Designing a nanobody against a fish ubiquitin-like domain

The target, a ubiquitin-like domain-containing protein from a ray-finned fish: MNKSGSDSRTLVSHGLQHGSQVMVLITQAQPFQVFLKNDKGQVHTYDVTREETVSSFKQKVFNKERVPLSQQRLIYNGRQMEDGGTLSQYNVGPESTIFLELRLRGG

The starting binder, a nanobody of 116 residues: QVQLQESGGGLVQPGGSLRLSCAASGDISSFPLLGWYRQSPGKQRELVATITIEGSTYHVYSVKGRFTISRENAKNAWYLQMNSLKPEDTGVYYCHAVDELLERSWGQGTQVTVSS

Structure prediction before any mutation:
């Protein structure tokens, strides 16, 4: 794991945060488009970035489609996407299709 | 699936311009995404640009500022305006469409050659 302190955690984390200058070069990462197939079978397109969190994406879905965040269950490549993750952690890329399932009350 | 046909490719000098057109055999007005891809010799096909049903566009970094995608639903067509062409833009350009059922269609490709 760490042959050195955490991937660095800090080094990696420091790279991320301290890489503001480096990140300026690479955070010019362009938005790209993904599809959301909603619970009604309709397809909508969203502009996203790799660093975007799942929770931020859910907010975009609420803004466009009015599905409350608490009801959103997002599936990509057979995996449920958790709020704490980023789109890149799930390998979401250009033209990826994400599926929306509703979390209905009580099971 | 709709059938797609590109036109507008050709030979052009560096710095020149070309406009590619894609004609679809059917109504594209409900298609969530239309695009252009290209394939250089010896390389895999790569995305160049896309445009959504709402008109939002995406261009890969290497062409941003030089290429512009547009769509004209009334003519069942979309376009790639290519300005300031460079030799590295040489390749076969394919139009691509994703319909409302997420079925994908591809054109046959049109050759673009940029050489001095």
């Amino acid at each position: 794991m760490n042959k050195s302190g955490s991937d660095s955690r800090t080094l990696v984390s420091h790279g991320l945060q301290h890489g503001s200058q480096v990140m300026v070069l690479i955070t010019q990462a362009q938005p790209f488009q993904v599809f959301l197939k909603n619970d009604k079978g309709q397809v909508h397109t969203y502009d996203v970035t790799r660093e975007e969190t799942v929770s931020s994406f859910k907010q975009k879905v609420f803004n466009k489609e009015r599905v409350p965040l608490s009801q959103q269950r997002l599936i990509y490549n057979g995996r449920q996407m958790e709020d704490g993750g980023t789109l890149s952690q799930y390998n979401v890329g250009p033209e990826s299709t994400i599926f929306l399932e509703l979390r209905l009350r009580g099971g | 699936q709709v059938q797609l046909q590109e036109s507008g490719g050709g030979l052009v000098q560096p710095g020149g311009s070309l406009r590619l057109s894609c004609a679809a055999s059917g109504d594209i007005s409900s298609f969530p995404l239309l695009g252009w891809y290209r394939q250089s010799p010896g390389k895999q096909r790569e995305l160049v640009a896309t445009i959504t049903i709402e008109g939002s566009t995406y261009h890969v970094y290497s062409v941003k500022g030089r290429f512009t995608i547009s769509r004209e639903n009334a003519k069942n067509a979309w376009y790639l305006q290519m300005n300031s062409l460079k030799p590295e833009d040489t390749g076969v350009y394919y139009c691509h469409a994703v319909d409302e059922l997420l079925e994908r269609s591809w054109g046959q490709g049109t050759q673009v050659t940029v050489s001095s």

The site is a set of target strands and neighboring loops. It offers nonpolar side chains (Phe35, Val43), polar ones (Gln33, Thr45, Thr97) and acids (Asp47, Glu95), and the nanobody meets it with all three CDR loops and some framework. Numbering is sequential along each chain, not by an antibody scheme.

All structures and effects on binding here are computed, and none has been tested experimentally. Each variant carries mutations in the binder and is compared with the reference, the best design so far.

(1) Changing leucine 33 to aspartate, glutamate 54 to aspartate and valine 98 to leucine is computed to be unfavorable. The variant has no reliable pose, so we reason from the old contacts. In CDR1, Leu33 lies against target Gln33, Phe35 and Glu95, where aspartate would probably meet like charge. The shorter acid at 54 may also fall short of target Lys64.

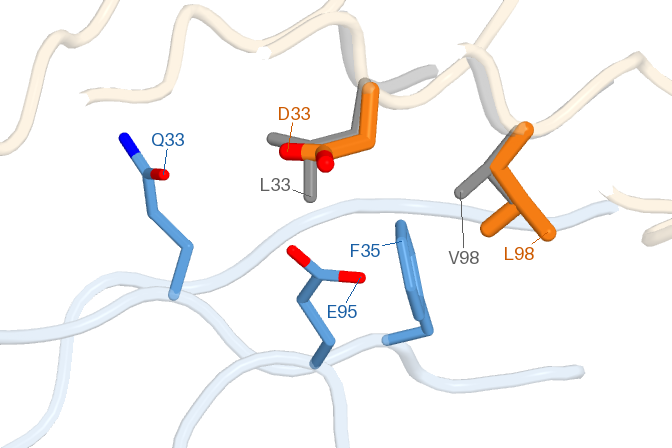
Leucine 33 to aspartate and valine 98 to leucine near target Gln33, Phe35 and Glu95, with old side chains gray, new ones orange and target residues blue. Throughout, dashed lines are the polar contacts of just the one model drawn; some don't hold up in repeat predictions, and the text doesn't count them.

(2) With serine 56 to aspartate, leucine 102 to tryptophan and arginine 104 to tyrosine, the binder is predicted to bind worse. Its placement is uncertain, but it loses the salt bridge from CDR3 Arg104 to target Glu95. An acid also replaces the serine that hydrogen-bonds to target Asp47, inviting repulsion.

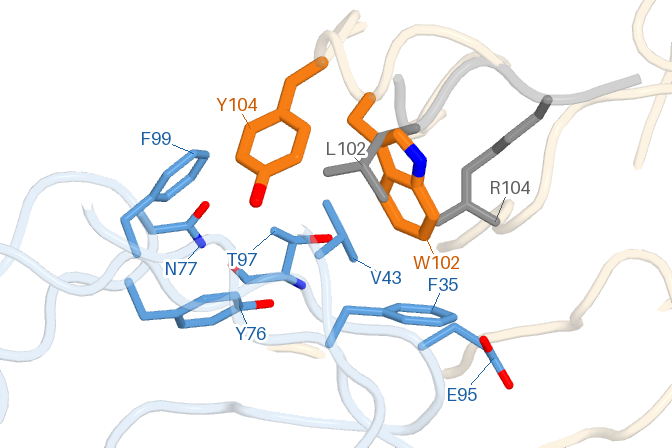
Leucine 102 to tryptophan and arginine 104 to tyrosine near target Phe35, Val43, Glu95 and Thr97.

(3) Two CDR2 mutations, glutamate 54 to tyrosine and serine 56 to alanine, are expected to reduce affinity. No clear pose emerges. The changes remove the charge that pairs with target Lys64 and the hydroxyl that bonds to target Asp47, and either could matter.

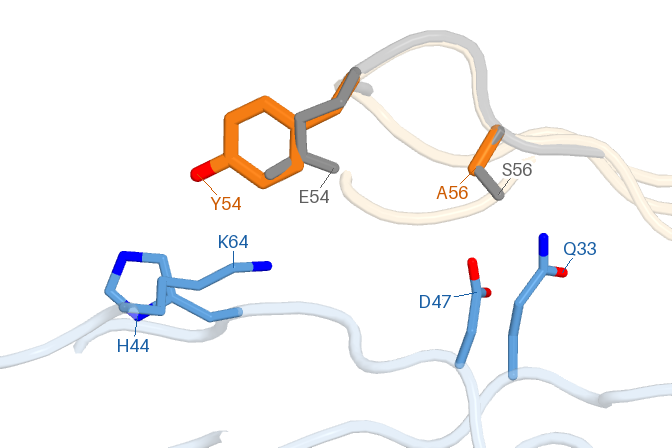
Glutamate 54 to tyrosine and serine 56 to alanine near target Asp47 and Lys64.

(4) Combining proline 32 to leucine, valine 98 to lysine and leucine 102 to glycine is computed to be unfavorable. All three original residues touch target Phe35. Although the new arrangement is unresolved, lysine brings charge to this nonpolar patch and glycine leaves no side chain to cover it.

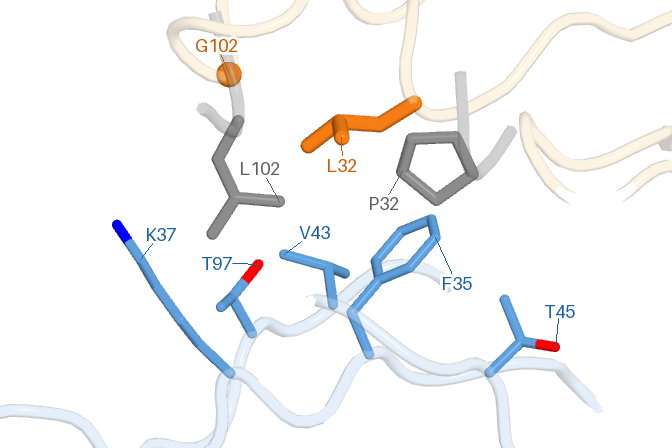
Proline 32 to leucine and leucine 102 to glycine near target Phe35, Val43 and Thr97.

(5) Leucine 33 to isoleucine, serine 56 to arginine and leucine 102 to methionine give a variant predicted to bind worse. It cannot be placed reliably. Both leucine replacements stay hydrophobic, and arginine could pair with target Asp47, so shape or bulk may be the difficulty.

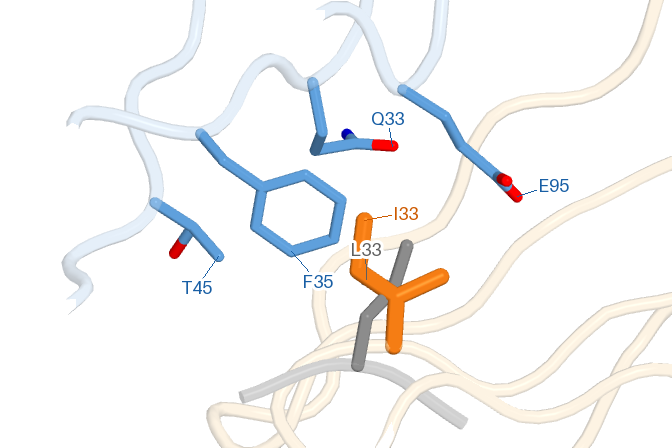
Leucine 33 to isoleucine near target Gln33, Phe35 and Glu95.

(6) Threonine 50 to histidine, serine 56 to histidine and histidine 96 to tyrosine leave predicted affinity about the same. In CDR2, position 50 still touches target Gln33 but loses its hydrogen bond, and position 56 lets go of target Asp47. Tyr96 gains packing and a hydrogen bond with target Glu95, perhaps offsetting those losses. The starting design remains the reference.

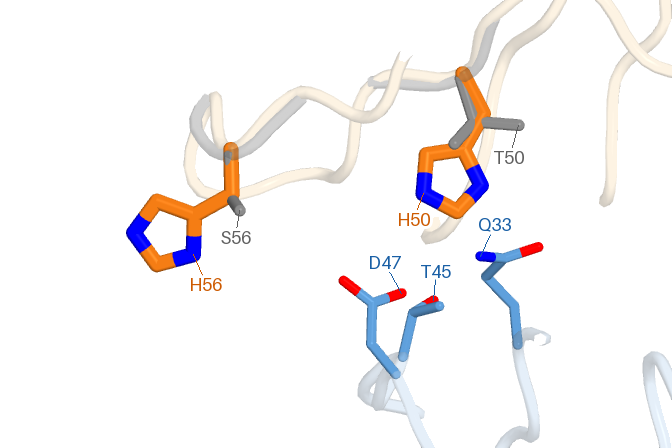
Threonine 50 to histidine and serine 56 to histidine near target Gln33, Thr45 and Asp47.

(7) Mutating proline 32 to tyrosine, leucine 33 to valine and leucine 102 to proline is expected to reduce affinity. The pose is undetermined. All three alter the cover over target Phe35, and proline may also distort CDR3.

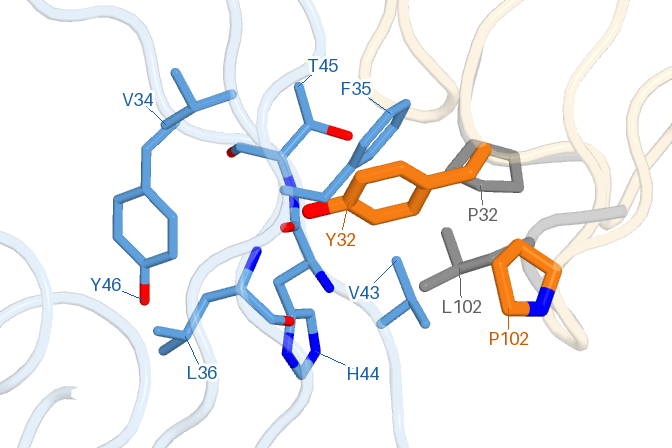
Proline 32 to tyrosine and leucine 102 to proline near target Phe35 and Val43.

(8) Together, tyrosine 58 to tryptophan, valine 98 to isoleucine and arginine 104 to glycine are computed to be unfavorable. No dependable complex results. CDR2 Tyr58 rests on target Gln30, Pro31 and Phe32, where a larger ring may not fit, and glycine gives up the salt bridge to target Glu95.

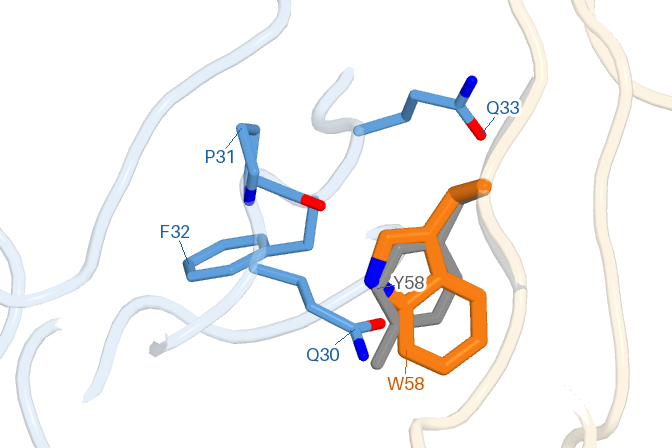
Tyrosine 58 to tryptophan near target Gln30, Pro31 and Phe32.

(9) A variant with proline 32 to glutamine, tyrosine 58 to glutamine and arginine 104 to glutamate is predicted to bind worse. Its orientation is unclear. Two packing rings become flexible polar chains, and the charge facing target Glu95 turns negative, probably replacing attraction with repulsion.

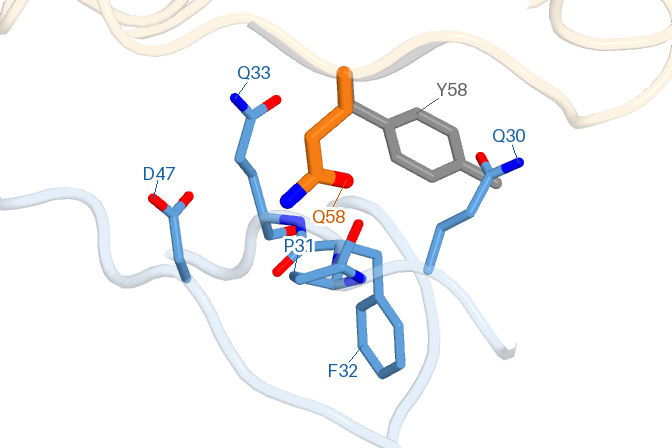
Tyrosine 58 to glutamine near target Gln30, Pro31 and Phe32.

(10) Threonine 50 to valine, valine 98 to threonine and leucine 102 to arginine are expected to reduce affinity. The model settles on no firm pose. Valine cannot hydrogen-bond to target Gln33, while the other mutations bring a hydroxyl and a charge toward target Phe35, likely a poor match.

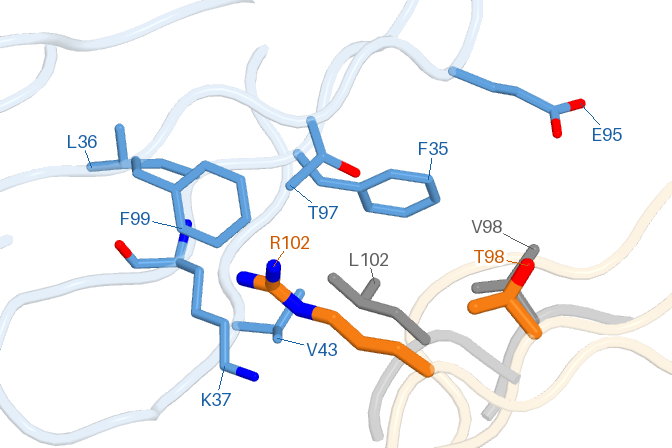
Valine 98 to threonine and leucine 102 to arginine near target Phe35, Val43 and Thr97.

(11) Pairing leucine 33 to histidine with leucine 102 to serine is computed to be unfavorable. The new contacts are unknown, but both leucines flanking target Phe35 become polar, which plausibly weakens packing there.

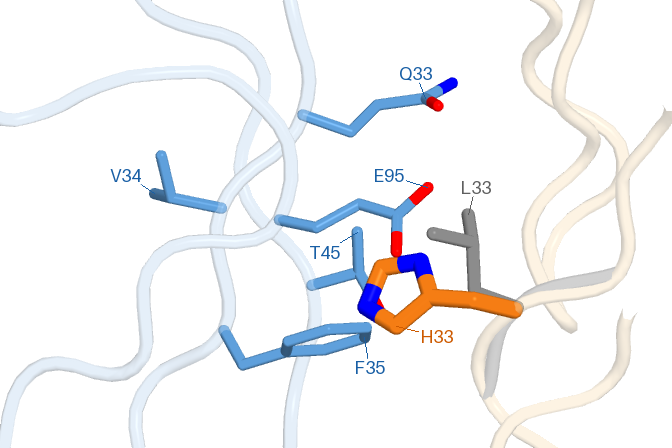
Leucine 33 to histidine near target Gln33, Phe35 and Glu95.

(12) With leucine 33 to alanine, threonine 57 to phenylalanine and glutamate 100 to tyrosine, the binder is predicted to bind better. The pose shifts. Ala33 touches only target Phe35, Phe57 makes a backbone hydrogen bond to target Gln33, and position 100 still just grazes target Val43. Binder Thr50 switches its hydrogen bond from target Gln33 to Glu95, and binder Tyr58 reaches target Pro94. No single mutation can take the credit, and all three enter the new reference.

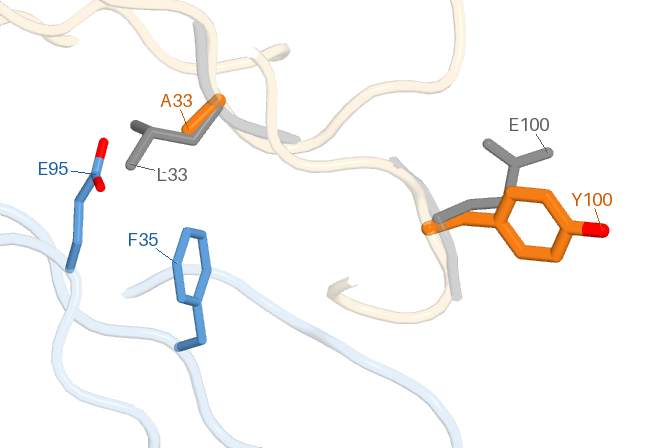
Leucine 33 to alanine and glutamate 100 to tyrosine, with target Phe35 and Glu95.

(13) Threonine 50 to histidine and tyrosine 100 to leucine are expected to enhance affinity. Thr50 bonds only to target Glu95, whereas His50, with two ring nitrogens, bonds to both Gln33 and Glu95. Position 100 stays peripheral, so histidine is the likelier contributor, although it brought no net gain among the mutations of variant 6. This design becomes the reference.

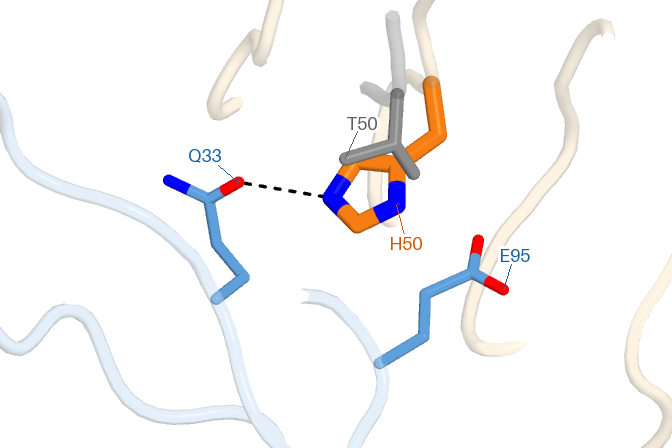
Threonine 50 to histidine with target Gln33 and Glu95.

(14) Changing glutamate 54 to threonine, phenylalanine 57 to alanine and arginine 104 to asparagine is computed to be strongly unfavorable. The binder cannot be positioned with confidence. Phe57 makes little contact in the current reference, so losing the salt bridges to target Lys64 and Glu95 is the readier explanation.

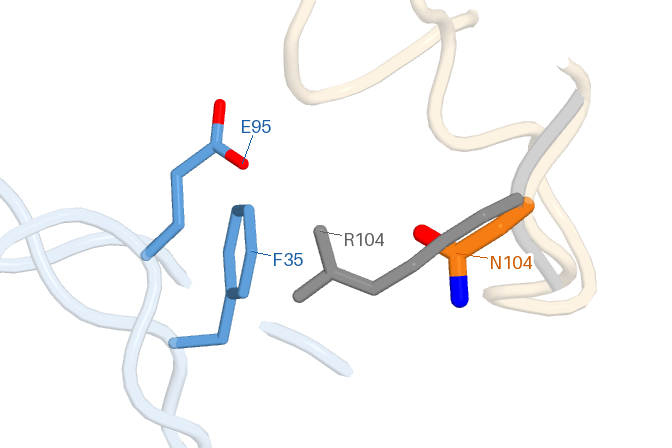
Arginine 104 to asparagine near target Phe35 and Glu95.

(15) Reverting alanine 33 to leucine and histidine 50 to threonine yields a variant predicted to bind far worse. Leu33 regains its contacts with target Gln33 and Glu95, but Thr50 bonds only to Gln33. Binder Pro32, Leu47 and Ser56 also lose packing. Removing the histidine link between the two target residues may be the main cost, though the mutations are not separated.

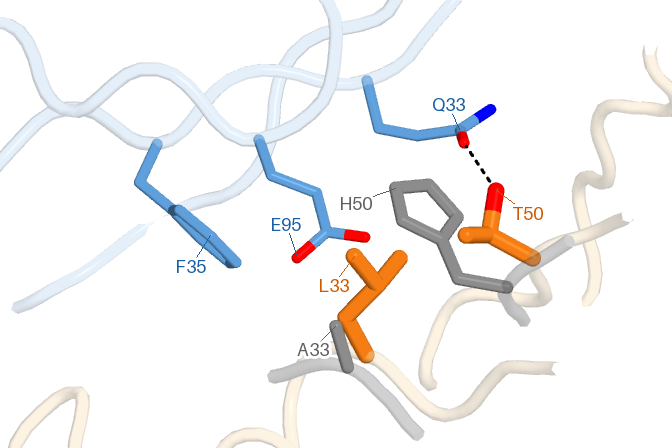
Alanine 33 to leucine and histidine 50 to threonine near target Gln33, Phe35 and Glu95.

(16) Alanine 33 to phenylalanine, phenylalanine 57 to tyrosine and valine 98 to methionine are expected to reduce affinity sharply. No trustworthy pose is found. Positions 33 and 98 both face target Phe35, and enlarging them together may crowd it.

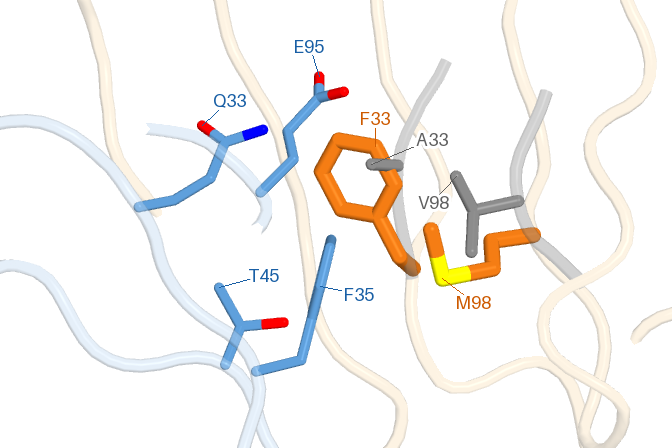
Alanine 33 to phenylalanine and valine 98 to methionine near target Phe35 and Glu95.

(17) Serine 29 to arginine, alanine 33 to leucine and leucine 100 to tyrosine are computed to be favorable, and are kept. Leu33 touches target Glu95 as well as Phe35, and binder His50 adds packing with target Gln33 and Pro94, while binder Pro32 loses its contacts. Arg29 has no stable partner and Tyr100 remains marginal, so contacts do not explain their roles. Leucine is evidently tolerated at 33, which points toward the loss of His50 as the problem in variant 15.

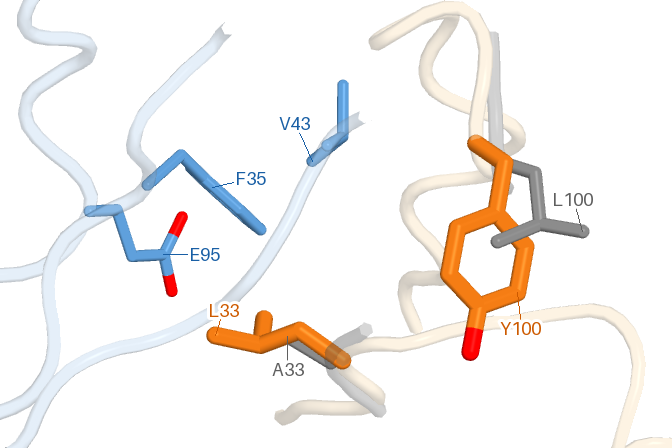
Alanine 33 to leucine and leucine 100 to tyrosine near target Phe35, Val43 and Glu95.

Variant 17 is the best design overall: QVQLQESGGGLVQPGGSLRLSCAASGDIRSFPLLGWYRQSPGKQRELVAHITIEGSFYHVYSVKGRFTISRENAKNAWYLQMNSLKPEDTGVYYCHAVDYLLERSWGQGTQVTVSS

It differs from the start at Arg29, His50, Phe57 and Tyr100. It is predicted to bind far better, with a confidently modeled interface.

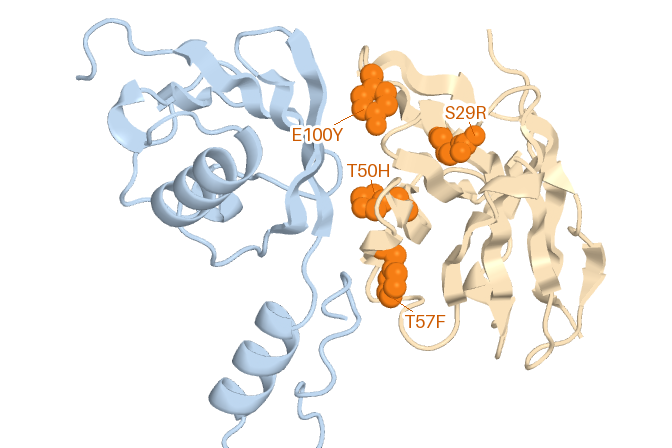
The final complex, with the target pale blue, the binder pale orange and side chains that differ from the start as orange spheres.

For this target, the predictions favor nonpolar cover over Phe35, supplied by binder Leu33 (or alanine), Val98 and Leu102. Around target Glu95 they favor hydrogen-bond donors and positive charge: framework Tyr37, Arg104, and His50, which also bonds to target Gln33.

Along CDR2, the favored design keeps Glu54 and Ser56 for hydrogen bonds to target Thr45 and Asp47, and aromatic Tyr58 against target Gln30, Phe32 and Pro94. Binder Phe57 ends up beside target Ser4 and Gly5.

The predictions argue against polar, charged or much larger side chains around target Phe35, acids facing target Glu95 or Asp47, and removal of binder His50 or Arg104. Because every variant changes several residues, each preference is an inference from combinations.